# Side-chain swaps in a nanobody against Dph2

The target is 2-(3-amino-3-carboxypropyl)histidine synthase (Dph2) from *Methanocaldococcus jannaschii*.

Target sequence: MLFKTIFYQKLQKKVTTLFNLETERVIREIENLNKNNPKVIFQAPEGLKLKVEKEIEKIKQYFKQKNINIEIYLWGNTCFGACDLIDNHVKNLNVDLIIHYGHEKLSYANPEIKTLFIPAYHIFNKDEEEKILNDIKNFIEKHKSGGKKVAIATTIQYKKLLKDFNPSIILGCRGEVKEGDVILFVGTGRFHPLMIAYKYQKEVFIYNPLSKCFDKISEEEINKFIKKRILAISKLLLNKPKKVGVVLSTKKGQCRKRVFDEIIKLLEENDVNYLPILVDNISPDILFYDVDCYIIVACPRIVLDDYILYKKPIYTPEEFKLFLKNSFKYKFDEIKEDDF

Starting nanobody, numbered sequentially along the chain: DVQLVESGGGLVQAGGSLRLSCAASGFTFSSYTMMWGRQAPGKGREWVSGINSGGYSTKYASSVKGRFTISRDNAKNTLYLQMNNLKPEDTALYYCAREWRMYYWKDYWGQGTQVTVSS

Backbone model:
């Protein structure tokens, strides 16, 4: 039993999801620094950190064999997106290069330290890849024969796989989709397809490349989600808050100062007491103040995905505006360049 | 913590049947798409079957279609694989898996349950 258990654990580790970490490209970019002892930081999402640890060992061995000294660090803190730029945290370390896995550079968040973004595309075996592409092609052809154009939306992990379909890439804080009569979301999870279905008032189908299953966002599912958020806003209407925490993220890609100032002005105009709070990472354990609720000026996903983890109600800026307007026409909060 | 625990494997003669179970905990099971995979000795992991969160959309690898049935009981937080007309080539370690979320990048696989099909 014990030997089988140990062998099973080793086998399971060997057969994990594969992502393209572009080892050769990383090595070339380090070599192109043309420095005697370059200082490099590796940054990755939690789920990639163990794979990146192994990547670092490969890269260390490569440079050791070439008799080249290199100083490598793994950034140990959480990385949710390209908005998690660590420049300010490490500027005293004279870092030459940051390797940022799992994301692409945001147009509104520019790193000050040279940063190489490695998207870490999901690698499928050839049989799976062919099945996925054929399933999607057949879906598109079926709708085309019915006179309907399909717009493809996906996430960064599948961008390369789906390149020939010209997909819209869904960023966590934006759900912009190219024109079509129906939308096929290729990816996991139901929140972004639900948001897209509500935003565009169009049929949204889901193709999950892991399960290979098709699915559809129903009107009942949309109405249930919207009703839940409207009920949360209605509690503010029934019990006007005495004090509101207003939380601004200092992350470059989330620091919507213009939106924050607008919310503060609205609170002052409505004679509502408030506590302005600056944070880097927003989490339940750091929001412990004596307030009735929080308005989270950051990535909207924090409120909409994680609200049940917080001890006090949390709202997006758009949800708070709905409260002030006594409106039941729900609007998803999105990050815009004008927000900064 | 997310846990996936497979059971129901064993030794069976060709043509026989087995039912695999996967007990899930540490997450809202009914909200997630689930999968079965397998790995034969000396081979890479093979996708076997998938099922959506509601249990009404299922898909199978061509090698098992018509013989295997995936299902789920969301009230019991359990995923199933009914395997009929088993063949020696179905011999493998069978894993259940949960879809990972776009922002977390975490693999969620069980420890697996061994299925051995004798001729």
């Amino acid at each position: 039993m014990l030997f089988k258990t140990i062998f099973y654990q080793k086998l399971q580790k060997k057969v994990t999801t594969l992502f393209n970490l572009e080892t050769e490209r990383v090595i070339r970019e380090i070599e192109n620094l043309n420095k005697n002892n370059p200082k490099v930081i590796f940054q990755a999402p939690e789920g990639l950190k163990l794979k990146v640890e192994k990547e670092i060992e490969k890269i260390k061995q490569y440079f050791k064999q070439k008799n080249i000294n290199i100083e490598i660090y793994l950034w140990g803190n959480t990385c949710f997106g390209a908005c998690d730029l660590i420049d300010n945290h490490v500027k005293n370390l004279n870092v030459d290069l940051i390797i940022h896995y799992g994301h692409e550079k945001l147009s509104y968040a520019n790193p000050e330290i040279k940063t190489l973004f490695i998207p870490a595309y999901h690698i499928f075996n050839k049989d799976e890849e062919e099945k996925i592409l054929n399933d999607i092609k057949n879906f598109i052809e079926k709708h085309k024969s019915g006179g309907k154009k399909v717009a493809i939306a996906t996430t960064i992990q599948y961008k390369k796989l789906l390149k020939d379909f010209n997909p819209s890439i869904i960023l966590g804080c934006r759900g912009e989709v190219k024109e079509g009569d129906v939308i096929l979301f290729v990816g996991t999870g139901r929140f972004h397809p639900l948001m897209i279905a509500y935003k565009y008032q169009k049929e949204v189908f889901i193709y999950n490349p892991l399960s290979k299953c098709f699915d559809k966002i129903s009107e009942e599912e949309i109405n249930k989600f919207i009703k839940k958020r409207i009920l949360a806003i209605s509690k503010l209407l029934l019990n006007k808050p005495k004090k509101v925490g207003v939380v601004l993220s200092t992350k470059k890609g989330q620091c919507r100062k213009r939106v924050f100032d607008e919310i503060i002005k609205l609170l002052e105009e409505n004679d509502v007491n408030y506590l302005p709070i600056l944070v880097d990472n927003i989490s339940p354990d750091i929001l412990f103040y004596d307030v009735d609720c929080y308005i989270i000026v950051a990535c909207p996903r924090i409120v909409l995905d994680d609200y049940i983890l917080y001890k006090k109600p949390i709202y997006t800026p758009e949800e708070f505006k709905l409260f002030l307007k006594n409106s039941f026409k729900y609007k998803f909060d999105e990050i815009k360049e004008d927000d900064f | 913590d997310v846990q996936l625990v497979e059971s129901g494997g064993g030794l069976v003669q060709a043509g026989g049947s087995l039912r695999l179970s996967c007990a899930a905990s540490g997450f809202t099971f009914s909200s997630y798409t689930m999968m079965w995979g397998r790995q034969a000795p000396g081979k890479g992991r093979e996708w076997v079957s998938g099922i959506n969160s509601g249990g009404y959309s299922t898909k199978y690898a061509s090698s098992v279609k018509g013989r295997f049935t995936i299902s789920r009981d969301n009230a019991k937080n359990t995923l199933y694989l009914q395997m009929n007309n088993l063949k020696p080539e179905d011999t493998a370690l069978y894993y259940c898996a949960r879809e990972w979320r776009m922002y977390y990048w975490k693999d969620y696989w069980g420890q697996g349950t061994q299925v051995t099909v004798s001729s």

None of these nanobodies has been made or assayed; all structures and effects on binding are predictions.

## 1. E99Q

Built from the starting design, the E99Q variant is predicted to be by far the weaker binder. E99, in CDR3, rests against target T188 and hydrogen-bonds to target N208 and the backbone of G189. With glutamine, the nanobody has no reliable placement on the target. The swap preserves size but replaces a carboxylate with a neutral amide, which suggests that charge or hydrogen-bond acceptance matters here. The starting sequence remains the working design.

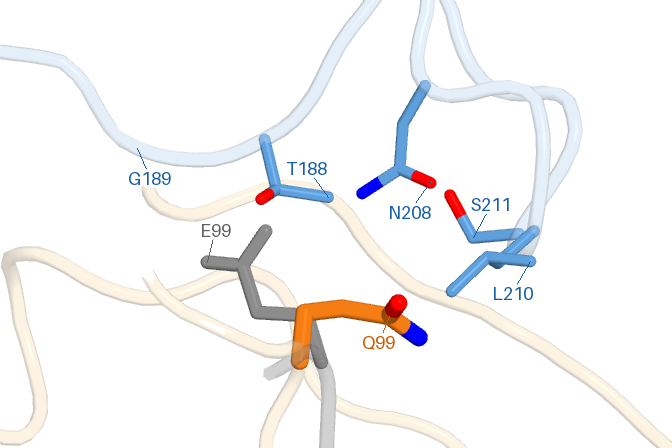
The E99Q site, with the old side chain in gray, the new one in orange, and target T188, G189, N208, L210 and S211 in blue. The close-ups each come from a single predicted structure, whose polar contacts are dashed; the discussion ignores those that don't recur across predictions.

## 2. M35G

In the prediction, M35G seems to hurt binding severely. M35, in CDR1, lies against target L210 and S211, whereas the glycine variant yields no dependable complex. Removing the side chain probably leaves a gap beside the leucine and may also loosen the nanobody's backbone. The swap is set aside.

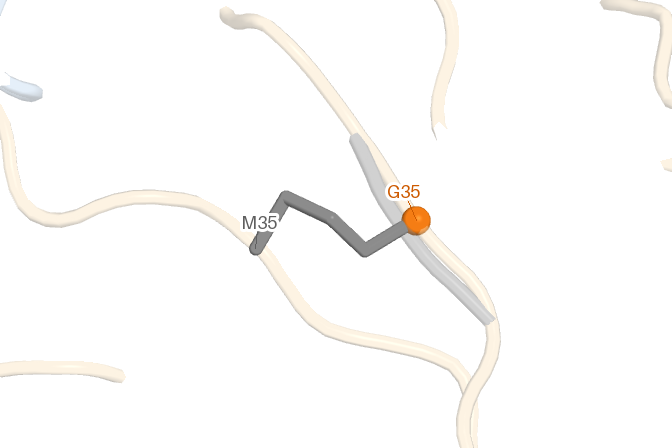
The M35G site, with the previous binder superimposed on the new pose and no target residue near enough to draw.

## 3. S57Y

Once S57Y is in the sequence, affinity is expected to be much lower. S57, in CDR2, hydrogen-bonds to the backbone of target F214, which lies in a strand. The tyrosine variant cannot be positioned with confidence. A plausible reading is that serine allows a close approach to the strand that a bulky ring obstructs. The working design keeps S57.

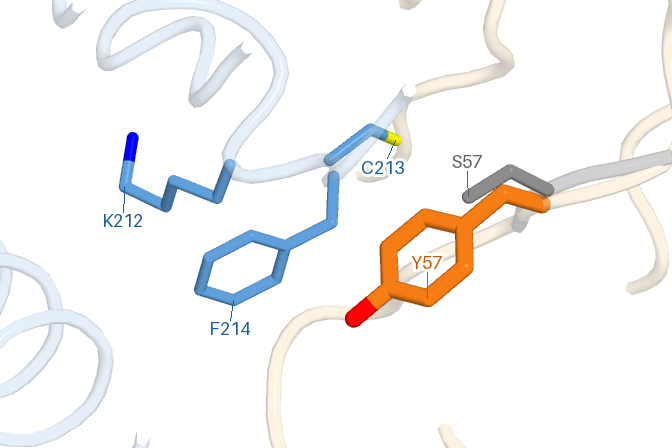
The S57Y swap beside target K212, C213 and F214.

## 4. E99S

The E99S variant is modelled as probably far looser than the working design. Serine is likely too short to reproduce the glutamate's contacts with target T188, G189 and N208, and again no trustworthy pose emerges. Since neutral polar replacements of different lengths both fare badly, the carboxylate itself appears important. E99 stays.

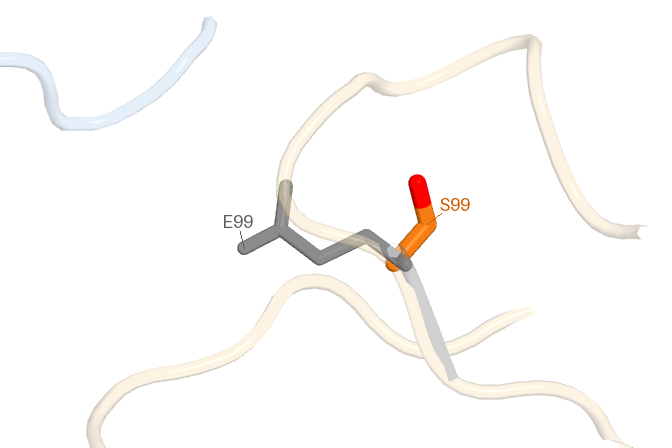
The E99S site, with the previous binder overlaid on the new pose and no target residue within drawing distance.

## 5. M35F

Set against the working design, the M35F variant is predicted to bind tighter. Where methionine touches target L210 and S211, phenylalanine engages only L210. Elsewhere, binder T33 comes to rest on target N208, and framework Q39 loses contact with target V15. Taken with the glycine result, this suggests that position 35 benefits from hydrophobic bulk, and that a rigid ring fits the leucine better than a flexible chain does. M35F enters the working design.

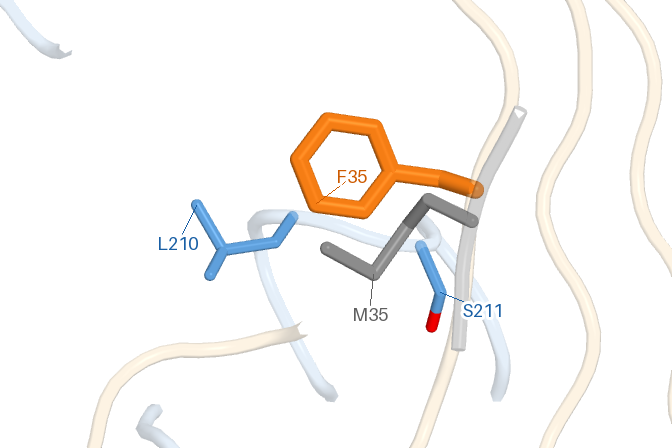
The M35F swap with target L210 and S211.

## 6. Y103S

As computed, Y103S appears to impair binding. In the working design, Y103 of CDR3 lies against target F80 and R301; serine only grazes target C79 and F80. Binder W105 also loses contact with target G47, and new contacts from binder F35 and Q39 evidently do not compensate. A small polar group may be poorly suited to the neighbourhood of F80, although the contacts do not establish this. The swap is not retained.

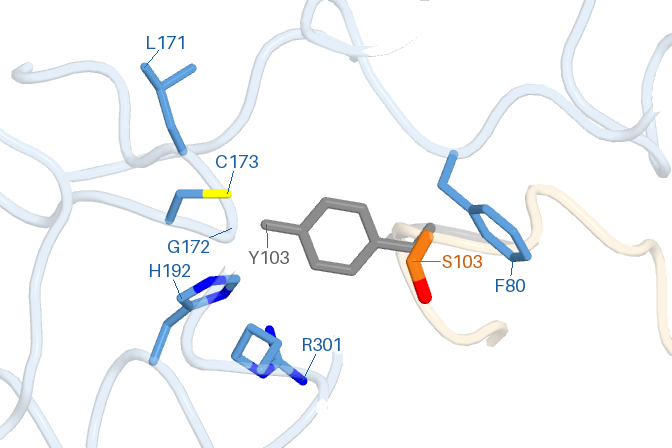
The Y103S swap among target F80, L171, G172, C173, H192 and R301.

## 7. Y103A

Made from the same working design, the Y103A variant is predicted to be neither clearly stronger nor clearly weaker. Alanine gives up the tyrosine's packing on target F80 and R301 and merely brushes target P45. In the framework, R45 gains contact with target T16 and Q111 hydrogen-bonds to target Y8, while binder W105 loses target A120. The aromatic ring thus seems dispensable, though the contacts do not explain why alanine is tolerated better than serine. The working design is unchanged.

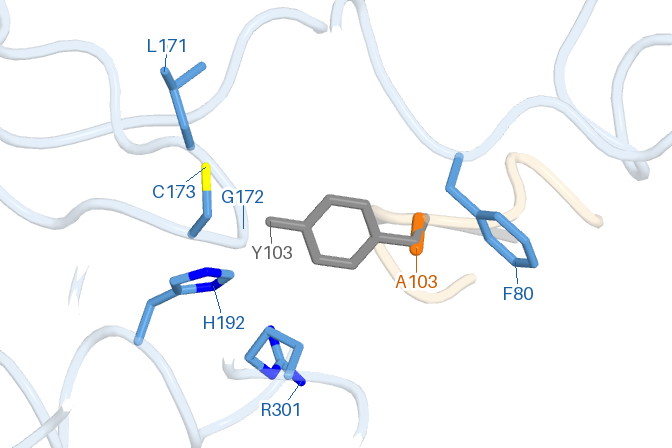
The Y103A swap, with target residues including F80, H192 and R301.

## 8. Y103P

Y103P seems to help binding in the modelled complex. Proline keeps the contact with target F80 but not with R301. Binder K59 gains a hydrogen bond to the backbone of target K212, and binder K106 meets target E46. Against this, binder M102 loses target H192, and binder W105 loses target G47 and I156.

Such a mixed exchange does not account for the gain by itself. Proline may hold CDR3 in a favorable shape while offering F80 a nonpolar surface, a combination that neither serine nor alanine supplies. Y103P is carried forward.

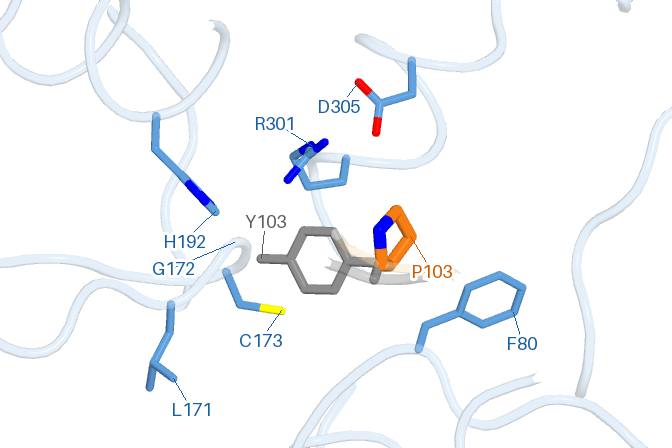
The Y103P swap, with target residues including F80, H192, R301 and D305.

## 9. G50S

With G50S in place, predicted affinity is sharply lower. G50, in CDR2, makes only glancing contact with target S211 and C213, yet the serine variant has no well-defined bound arrangement. Glycine may be needed because there is little room for a side chain, either against the target or within the nanobody. Sparse contacts therefore need not mean that a position is free to vary. G50 is kept.

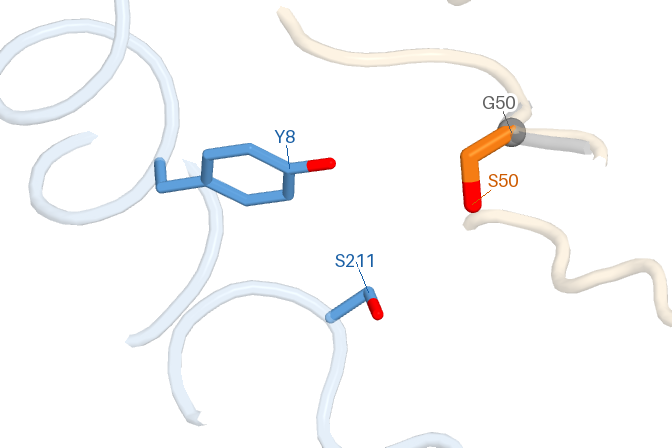
The G50S site, with the previous binder superimposed on the new pose and target Y8 and S211 drawn.

## 10. T33A

The T33A variant is computed to be probably a little tighter than the working design. T33, in CDR1, sits against target N208 and S211, which alanine scarcely reaches. Reduced contact does not explain an improvement, although dropping a hydroxyl that forms no hydrogen bond to the target could lower the cost of shedding water. T33A joins the working design.

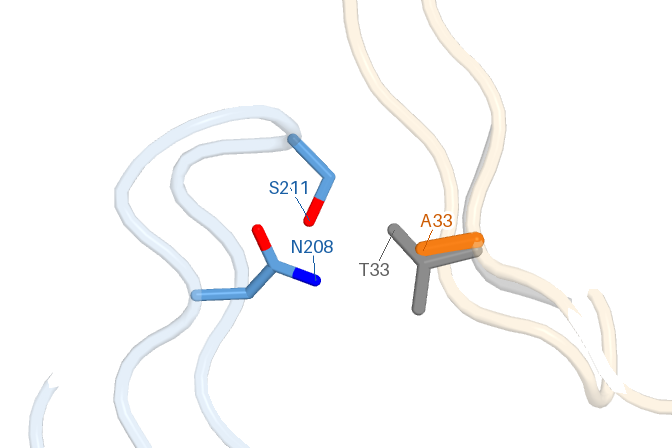
The T33A swap next to target N208 and S211.

## 11. K59A/W100Y/Y104D

Compared with the working design, the K59A/W100Y/Y104D variant is predicted to bind more tightly. In CDR3, Y100 preserves the tryptophan's packing on target F19, Q157 and L210, along with its backbone hydrogen bond to T188. It also reaches target T17 and H122 and hydrogen-bonds to H122 and Y158, as suits a ring with a polar tip.

In CDR2, K59A gives up a salt bridge with target D135 and a hydrogen bond to the backbone of target K212, while still touching K212. It also removes a positive charge from beside target K131. Binder D104 loses the tyrosine's packing on target T78 and F80 but keeps the main-chain hydrogen bond with target G47, and binder W105 regains target G47 and I156.

The new hydrogen bonds and the relief of charge repulsion are both plausible contributors, but no swap is isolated. All three pass into the working design.

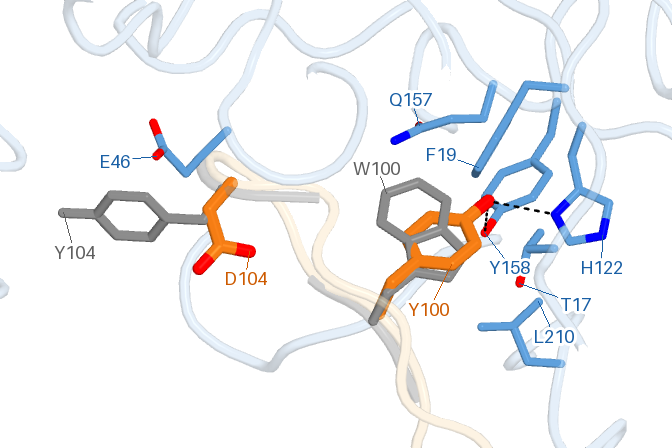
The W100Y/Y104D swaps with target T17, F19, E46, H122, Q157, Y158 and L210.

## 12. W105T

For W105T, binding is expected to fall. W105, in CDR3, occupies a largely nonpolar pocket formed by target F19, P45, G47, L48, G102, A120, I156 and Q157. Threonine reaches only F19, and the neighbouring binder residues suffer too: D104 loses its main-chain bond with target G47, and K106 its contact with target E46. Despite some new contacts elsewhere, the small side chain probably leaves the pocket underfilled and the loop less well anchored. W105 stays.

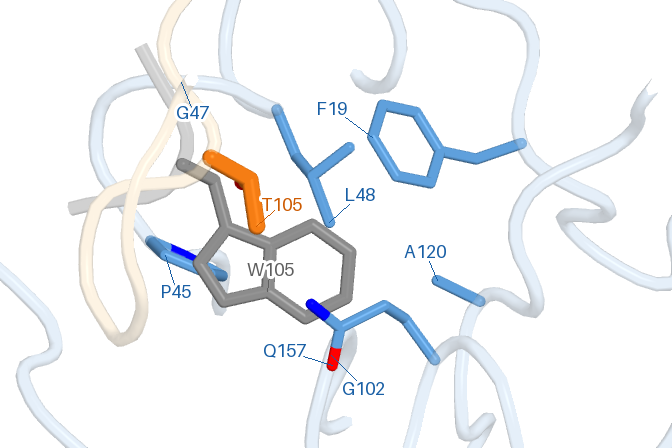
The W105T swap amid target F19, P45, G47, L48, G102, A120 and Q157.

## 13. Y100V/W105I

Derived from the working design, the Y100V/W105I variant is predicted to be the weaker binder. V100 retains target F19 and L210 and the backbone bond to T188, but loses the hydrogen bonds to target H122 and Y158, together with some packing. I105 stays in the pocket without reaching target G47, A120 or I156. Branched aliphatic residues seem unable to cover what the rings cover, although the loss cannot be divided between the swaps. Neither is adopted.

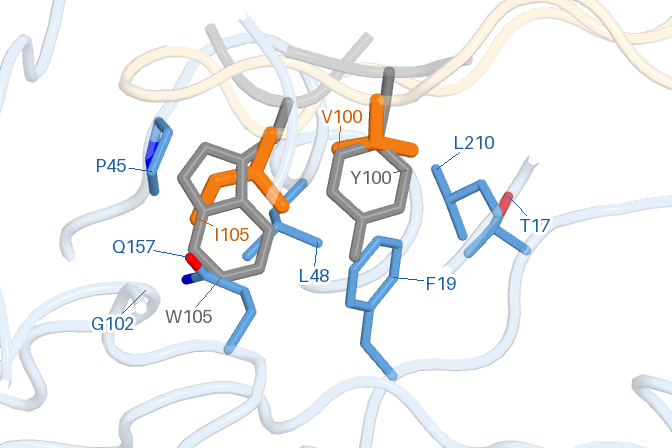
The Y100V/W105I swaps with target T17, F19, P45, L48, G102, Q157 and L210.

## 14. A33H/P103V/W105I

By prediction, A33H/P103V/W105I appears to weaken binding. Unlike alanine, H33 hydrogen-bonds to target N208, S211 and D215, but binder N52 loses its own bond to D215. V103 has no stable contact to replace that of proline with target F80. I105 packs against only target F19 and L48, with a main-chain bond to G47. Poorer CDR3 packing may outweigh the added polar contacts, but the effect of each swap alone is unknown. The working design stands.

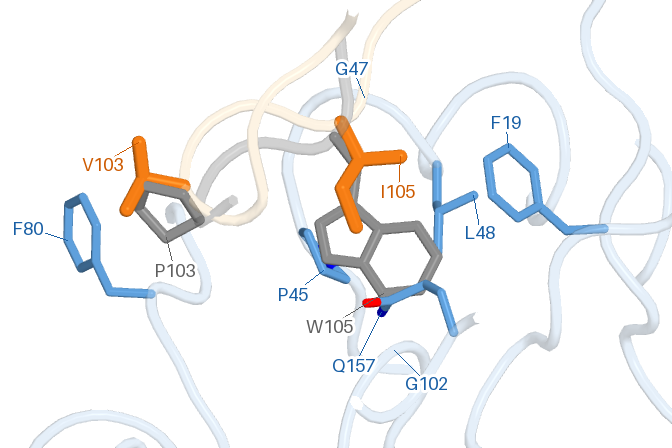
The P103V/W105I swaps with target F19, P45, G47, L48, F80, G102 and Q157.

## The resulting design and the target's preferences

The best design is that of step 11, which carries T33A/M35F/K59A/W100Y/Y103P/Y104D. It is predicted to bind far better than the starting nanobody, and its interface is modelled with confidence.

Final sequence: DVQLVESGGGLVQAGGSLRLSCAASGFTFSSYAMFWGRQAPGKGREWVSGINSGGYSTAYASSVKGRFTISRDNAKNTLYLQMNNLKPEDTALYYCAREYRMPDWKDYWGQGTQVTVSS

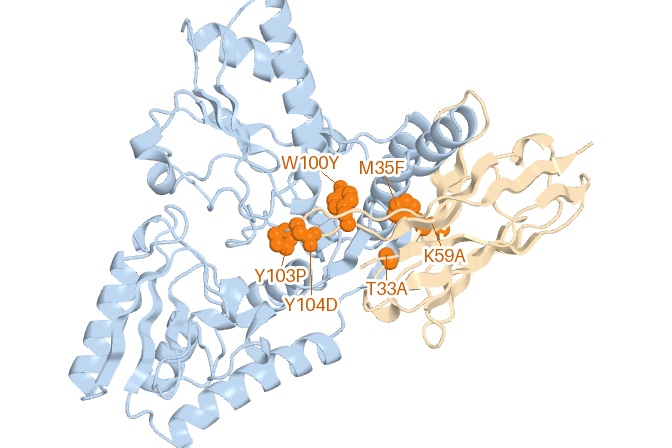
The whole final complex, with the target in pale blue, the binder in pale orange and the side chains that differ from the start as orange spheres.

The predictions favor an interface centred on the binder's CDR3. They prefer glutamate at 99, facing target T188 and N208, and tryptophan at 105, filling the pocket around target F19, L48 and I156. Proline is the best of the residues tried at 103, beside target F80. Tyrosine at 100 appears well matched to target H122 and Y158, although its support, like that for binder A59 and D104, comes only from combined swaps.

Along the target segment from N208 to D215, the predictions favor a large hydrophobic residue at binder position 35, phenylalanine in particular, and small residues elsewhere: glycine at 50, serine at 57 and, by a slight margin, alanine at 33. The changes they most strongly disfavor are neutralizing position 99, removing the side chain at 35 and adding bulk at 50 or 57. Serine at 103 and a smaller residue at 105 carry lesser but clear predicted costs.